A nanobody against an S4 domain protein from Acuticoccus

The site on this RNA-binding S4 domain-containing protein from Acuticoccus poses a mixed chemical problem. A helix rich in alanine lies beside strands and loops where nonpolar side chains mingle with arginines and aspartates. A binder has to cover the nonpolar surface while accommodating both kinds of charge and exposed backbone groups. All structures and outcomes here come from computational prediction and may not reflect real binding.

Target sequence: MADDATGQRLDKWLCYARFAKTRTVAQALVEGGKVRVNRVKITQPSRTVRTDDVLTIRLPRDVRVVRVIGFSDRRVSPAETAALYVILSDDG

Starting nanobody (VHH) sequence: EVQLVESGGGVVQPGGSLRLSCVASRITVSKVNTAWYRQTPGNQRDWLATITTSGITLYADSVKGRFTVSRDNAKNTVYLQMNSLRPEDTALYYCRDPIHMYWGQGTLVTVSS

This is the structural model for those sequences.
């Protein structure tokens, strides 16, 4: 249970990586079934995400597939988001 | 068969400094993000720092102000400058392009008197 101390709550990570404006919006995305972690739908906002987890995030107008690479202690700027994840999906 | 090779590890005294190198082949380091991690026995790998293609850097809170990531495009190398080293910085250090899931052998840093 405490053995996941090196990760970050899914709702925090989504907010800090700018997939949601606030923790409350991030929690709503997760509880609404909009997020999969390694292909598994996760509805618990407190679920820990770890390095190399692959997230599928269904946003109102877009679906993002990303790999987690880092964890911030704050909501980063848009330019900094590339330091926290890499995009696996492309719209090309 | 992207290859990133870590080097520069060694034994240093507390308070000392060390610069690690991450040399790339088959990719150009300015065209990928590069991230540094470290691992102690029995623990998961901790993210330390990332440098992006545009040169933006971000650091884990535990190393801010002590570690600096930089890139030398001419040498196709990313560096991790580690200052004010402490015994808890003793670990195996890794770099990689985060798109790839493979880990190299790492370079060992030991901070002890």

Residues are numbered sequentially along each chain, without an antibody numbering scheme. In the starting model, the binder's CDR1 and CDR2 meet the target helix around A82 and A83, its CDR3 meets the target's D52, R67 and V86, and its framework covers the target's I69 to F71. Each step mutates the best design so far, the incumbent, and is compared with it. All mutations are in the binder.

Step 1. Should T50→V and I56→E be adopted, the target is predicted to be held far more weakly. The variant has no reliable pose. In the incumbent's CDR2, T50 packs on the target's A83 and hydrogen-bonds to its backbone, while I56 rests on the target's A79 and E80. Valine lacks threonine's hydroxyl, and glutamate would bring a like charge toward E80, so either could be responsible.

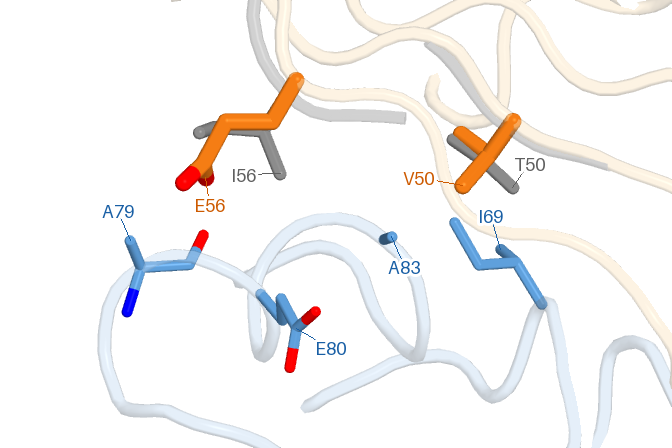
T50→V and I56→E overlaid on the incumbent's pose, with old side chains gray, new ones orange and the target's A79, E80 and A83 blue. Dashes in these pictures mark polar contacts in a single prediction; some don't hold up in repeat predictions, and the text doesn't count them.

Step 2. On the matter of P98→A and M101→G, predicted binding improves, and this variant becomes the incumbent. In CDR3, A98 keeps proline's backbone hydrogen bond to the target's R67 and its packing on I69, but leaves V86. Methionine lay against the target's D52 and R67, whereas G101 only grazes R67. The binder's framework Q44 gains packing on the target's T6. Smaller residues may let the loop settle more easily, but the contacts alone do not explain the gain.

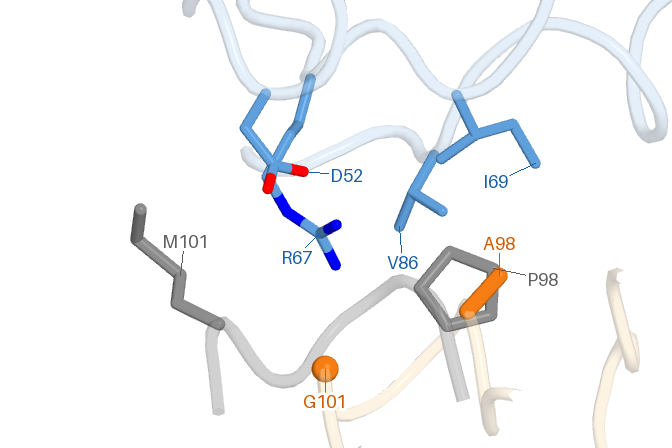
P98→A and M101→G with the target's D52, R67, I69 and V86.

Step 3. Following R96→H and I99→D, the binder is expected to bind far less tightly. The model cannot place it with confidence. R96 in CDR3 forms a salt bridge with the target's D52, despite lying near the target's positive R67, and the shorter, mostly neutral histidine is unlikely to replace it. Aspartate also puts a charge where I99 packs on the target's V86.

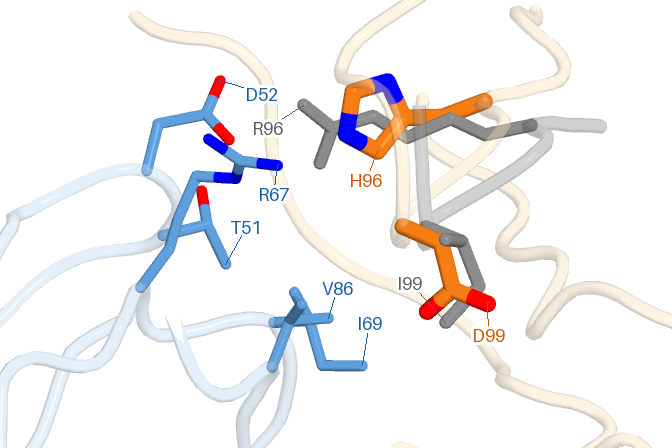
R96→H and I99→D with the target's D52, R67 and V86.

Step 4. The complex between the target and the I56→D, R96→M variant is predicted to be far weaker than the incumbent's. No dependable pose emerges. Methionine offers much of arginine's length but no charge to pair with the target's D52. Aspartate replaces nonpolar packing with an acid near the target's E80, a second plausible cost.

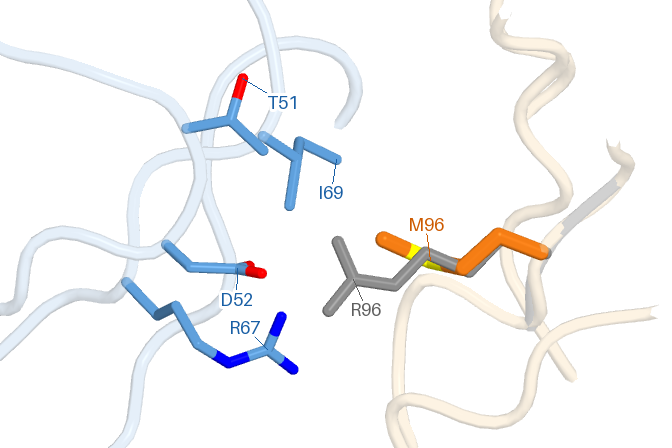
R96→M overlaid on the incumbent's pose, near the target's D52 and R67.

Step 5. Modelled binding after N33→I and I99→T is better than the incumbent's, and both mutations are carried forward. In CDR1, N33's hydrogen bond to the backbone of the target's A82 gives way to glancing contact with I69, A82 and V86. T99 keeps the backbone hydrogen bond to the target's R67 but no longer packs on V86. Isoleucine may suit the nonpolar surroundings of position 33, although the contacts neither account for the gain nor assign it to one mutation.

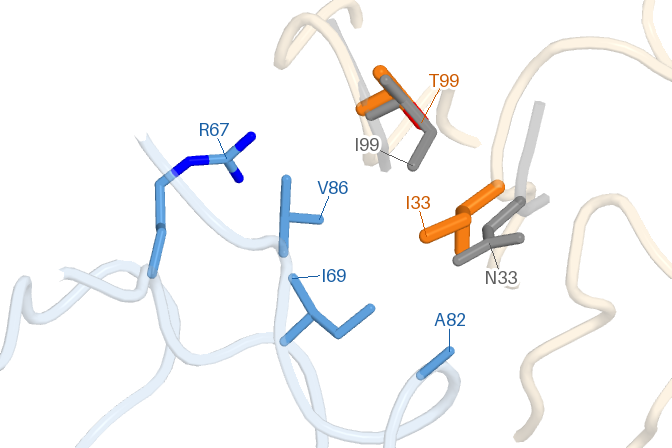
N33→I and I99→T with the target's R67, I69, A82 and V86.

Step 6. Should A98→L and T99→R be adopted, the predicted hold on the target is far weaker. The binder's placement becomes uncertain. Both original residues hydrogen-bond through their backbones to the target's R67, which requires a close approach. Leucine may crowd the target's I69, and arginine would add positive charge beside R67.

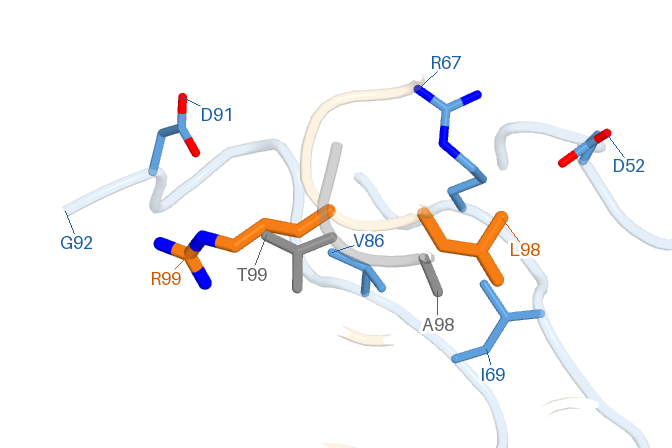
A98→L and T99→R with the target's R67, I69 and V86.

Step 7. On the matter of I33→K and T50→F, computed binding suffers greatly. The variant finds no convincing pose. Lysine brings a charge toward the target's nonpolar I69, A82 and V86. Phenylalanine removes the hydroxyl that probably supplies T50's bond to the target's A83, as valine did, and adds a large ring against the helix.

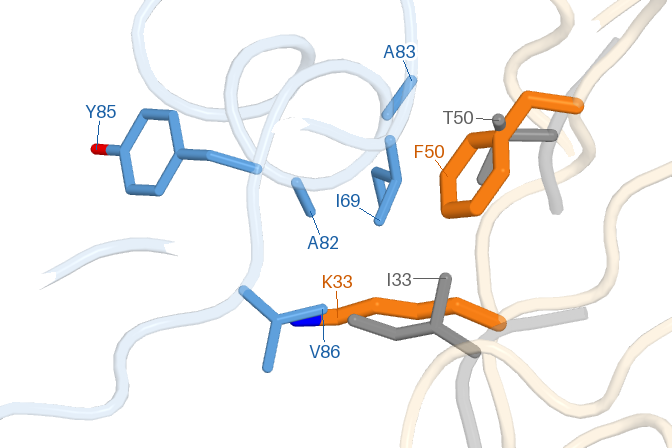
I33→K and T50→F with the target's I69, A82, A83 and V86.

Step 8. Following I33→Y and T52→M, the binder is predicted to bind far less tightly, with no well-defined pose. The binder's T52, in CDR2, packs on the target's A82 and A83, and I33 also brushes A82. Enlarging both residues may overfill the space next to the helix.

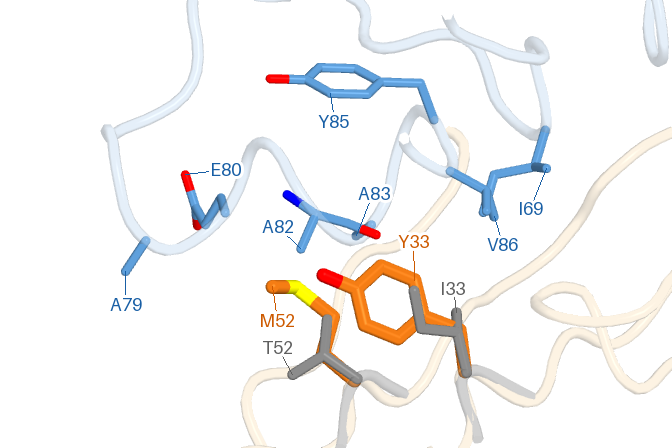
I33→Y and T52→M overlaid on the incumbent's pose, near the target's I69, A82 and A83.

Step 9. The complex between the target and the R96→I, T99→D variant is expected to be far weaker than the incumbent's. Its arrangement is unresolved. Isoleucine cannot form the salt bridge to the target's D52. Aspartate might in principle pair with the target's R67, but any such benefit fails to compensate, as in step 3.

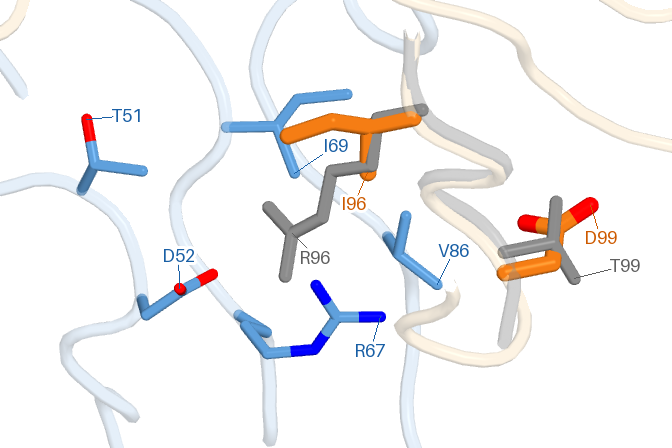
R96→I and T99→D overlaid on the incumbent's pose, near the target's D52 and R67.

Step 10. Predicted binding after L58→Y and A98→N is far worse than the incumbent's. No trustworthy pose results. L58 in CDR2 nestles against the target's V76, E80, A83 and L84, a largely nonpolar patch that may not accept a rigid, hydroxyl-bearing ring. Asparagine adds size and polarity where A98 meets the target's I69.

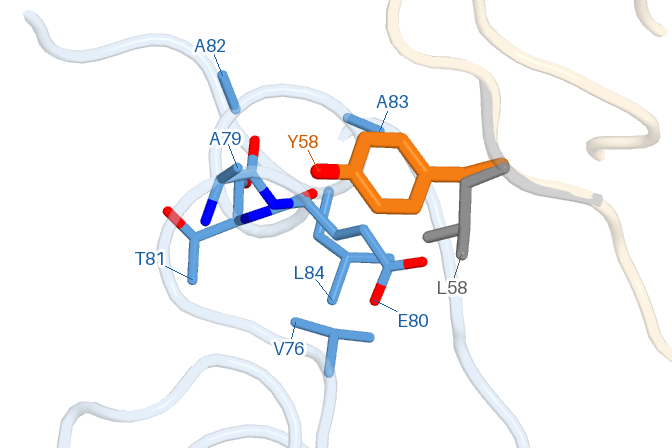
L58→Y overlaid on the incumbent's pose, near the target's V76, E80, A83 and L84.

Step 11. Should L58→F and R96→I be adopted, the target is expected to be held far more weakly. The docking is again uncertain. Phenylalanine keeps position 58 nonpolar but changes its shape against the target's V76 and L84. Because the salt bridge to the target's D52 is also removed, this step says little about the ring itself.

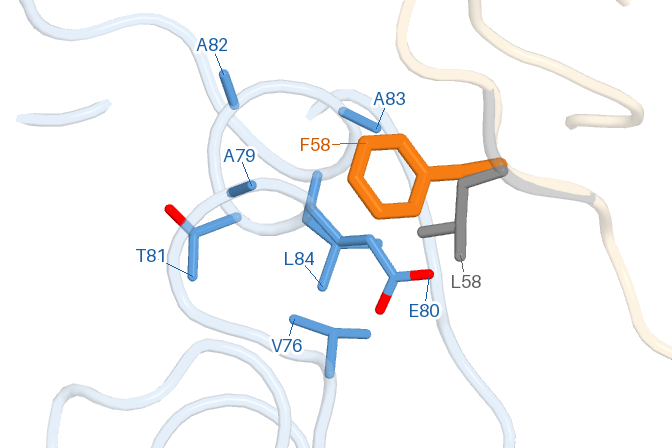
L58→F overlaid on the incumbent's pose, near the target's V76, A83 and L84.

Step 12. On the matter of T52→G and A98→Q, modelled binding suffers heavily, and no firm pose is found. Glycine removes the side chain that lies on the target's A82 and A83. Glutamine, like leucine and asparagine before it, enlarges position 98 and may push CDR3 away from the target's R67 and I69.

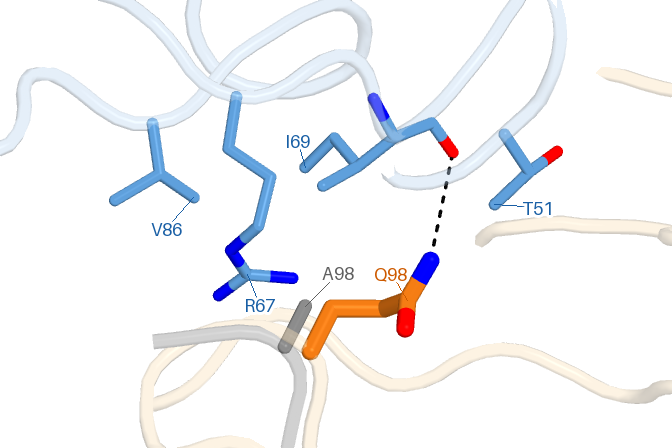
A98→Q with the target's R67, I69 and V86.

Step 13. Following T52→R and L58→Q, the binder is computed to bind far less tightly. Its position on the target is unsettled. Arginine is long and charged for a place against the target's A82 and A83, and glutamine puts a polar amide where leucine meets the target's V76 and L84. Both plausibly spoil the fit of CDR2.

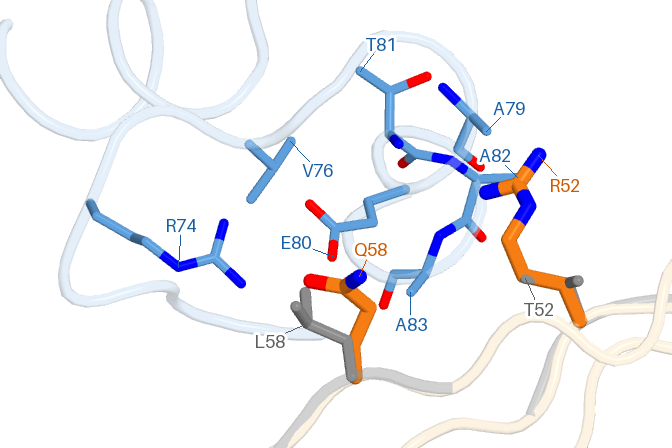
T52→R and L58→Q overlaid on the incumbent's pose, near the target's V76, A82 and A83.

Step 14. The complex between the target and the T52→G, G101→A variant is predicted to be about as tight as the incumbent's, and neither mutation is kept. G52 has no persistent target contact, and A101 grazes the target's R67 just as glycine does. The binder's Q44 gains a hydrogen bond and packing with the target's R50. T52's packing thus appears dispensable, which points to A98→Q as the likelier cause in step 12.

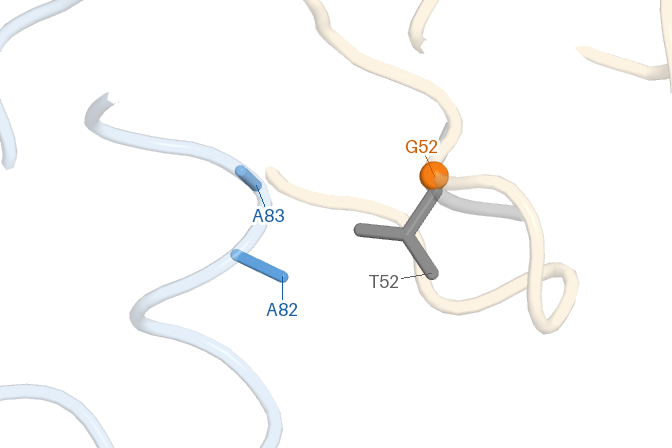
T52→G with the target's A82 and A83.

Step 15. Expected binding after I33→V and A98→P is on par with the incumbent's, which stays in place. V33 still brushes the target's I69 and A82 but not V86. P98 retains the backbone bond to the target's R67 and the packing on I69, and the binder's R96 no longer lies close to R67. Proline's compact ring appears acceptable, so the gain in step 2 need not have come from removing it.

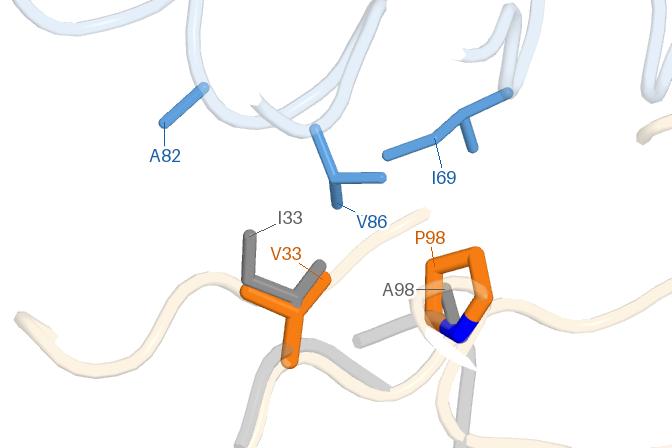
I33→V and A98→P with the target's I69, A82 and V86.

Step 16. Should I56→N and G101→E be adopted, the target is predicted to be held more weakly. E101 packs on the target's R67 and forms a salt bridge with it, but the binder's T99 loses its backbone bond to that residue. N56 only skims the target's A79, where isoleucine packed on both A79 and E80. These losses appear to outweigh the new charge pair.

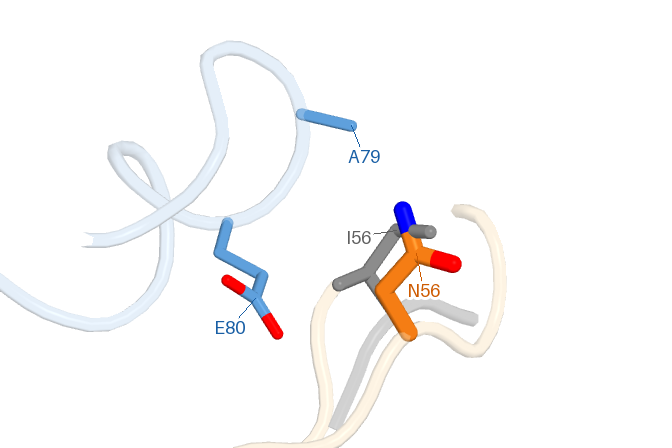
I56→N with the target's A79 and E80.

Step 17. On the matter of I56→N and T99→W, predicted binding suffers severely. N56 now hydrogen-bonds to the backbone of the target's A79, in place of isoleucine's packing, and W99 keeps the backbone bond to the target's R67. The larger drop than in step 16 suggests that tryptophan's bulk is costly, although the contacts do not show why.

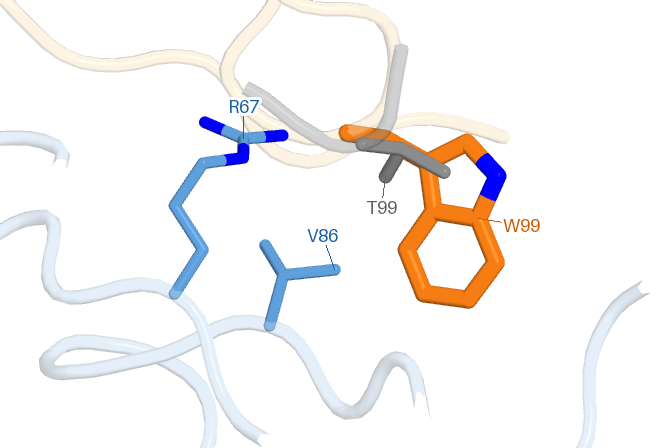
T99→W with the target's R67 and V86.

Step 18. Following I33→D and R96→P, the binder is expected to bind far less tightly. The model settles on no clear pose. Aspartate would face the target's nonpolar I69 and V86 without an obvious charge partner. Proline removes the salt bridge to the target's D52 and may distort the base of CDR3.

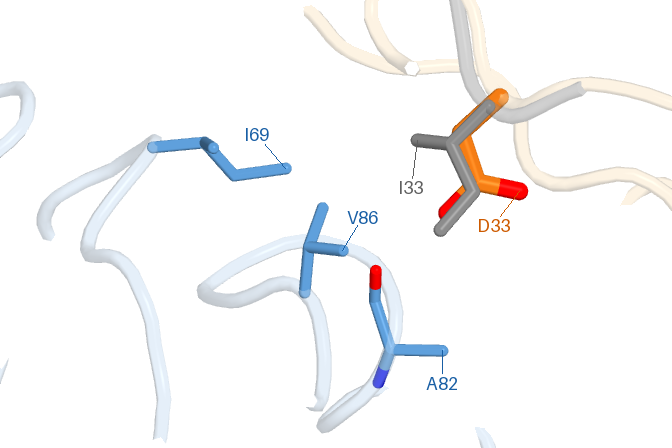
I33→D overlaid on the incumbent's pose, near the target's I69, A82 and V86.

Step 19. The complex between the target and the R96→N, A98→W variant is computed to be far weaker than the incumbent's. It lacks a reliable pose. Asparagine is short and uncharged, a poor partner for the target's D52, and tryptophan probably cannot fit where alanine meets the target's I69.

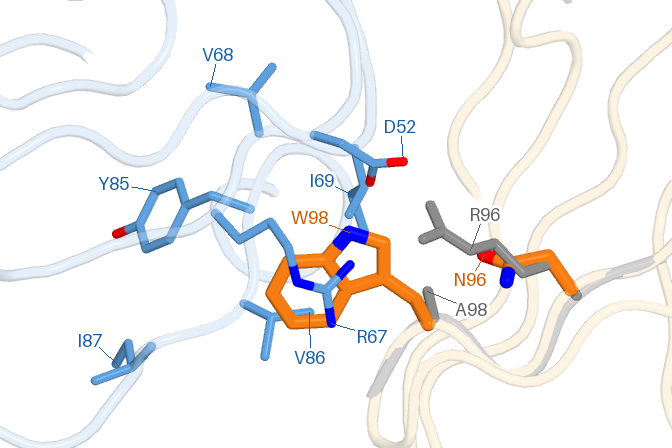
R96→N and A98→W overlaid on the incumbent's pose, near the target's D52, R67 and I69.

The best design overall is the step 5 variant, which carries N33→I, P98→A, I99→T and M101→G. Its interface is modelled with confidence, and it is predicted to bind far better than the starting nanobody.

Final sequence: EVQLVESGGGVVQPGGSLRLSCVASRITVSKVITAWYRQTPGNQRDWLATITTSGITLYADSVKGRFTVSRDNAKNTVYLQMNSLRPEDTALYYCRDATHGYWGQGTLVTVSS

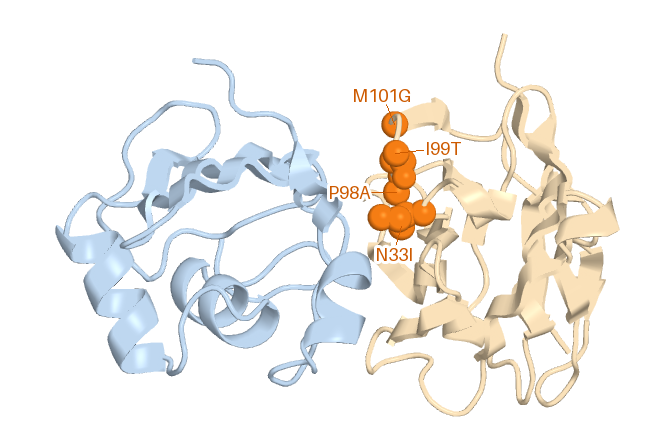
The final complex, with the target pale blue, the binder pale orange and side chains that differ from the start as orange spheres.

The predictions favor a compact CDR3 whose backbone at positions 98 and 99 hydrogen-bonds to the target's R67. That means alanine or proline at 98, a modest neutral residue such as threonine at 99, and glycine or alanine at 101. They also favor R96 opposite the target's D52, since every variant lacking it loses a reliable pose. Mutations always come in pairs here, so these individual preferences are inferences.

Against the target helix, the favored binder has T50 bonded to the backbone of A83, aliphatic I56 and L58 for packing, and isoleucine or valine at 33. Position 52 tolerates threonine or glycine. The framework contacts, never mutated, complete the interface: Y37 bonds to the backbone of the target's I69, W47 covers the target's I69 to F71, and K64 pairs with the target's D73.

The predictions argue against bulky residues at binder positions 33, 50, 52, 98 and 99, charges at 33 and 99, and polar replacements at 56 and 58. They favor a close fit that preserves the D52 salt bridge and the backbone bonds to R67 over extra contacts from larger side chains.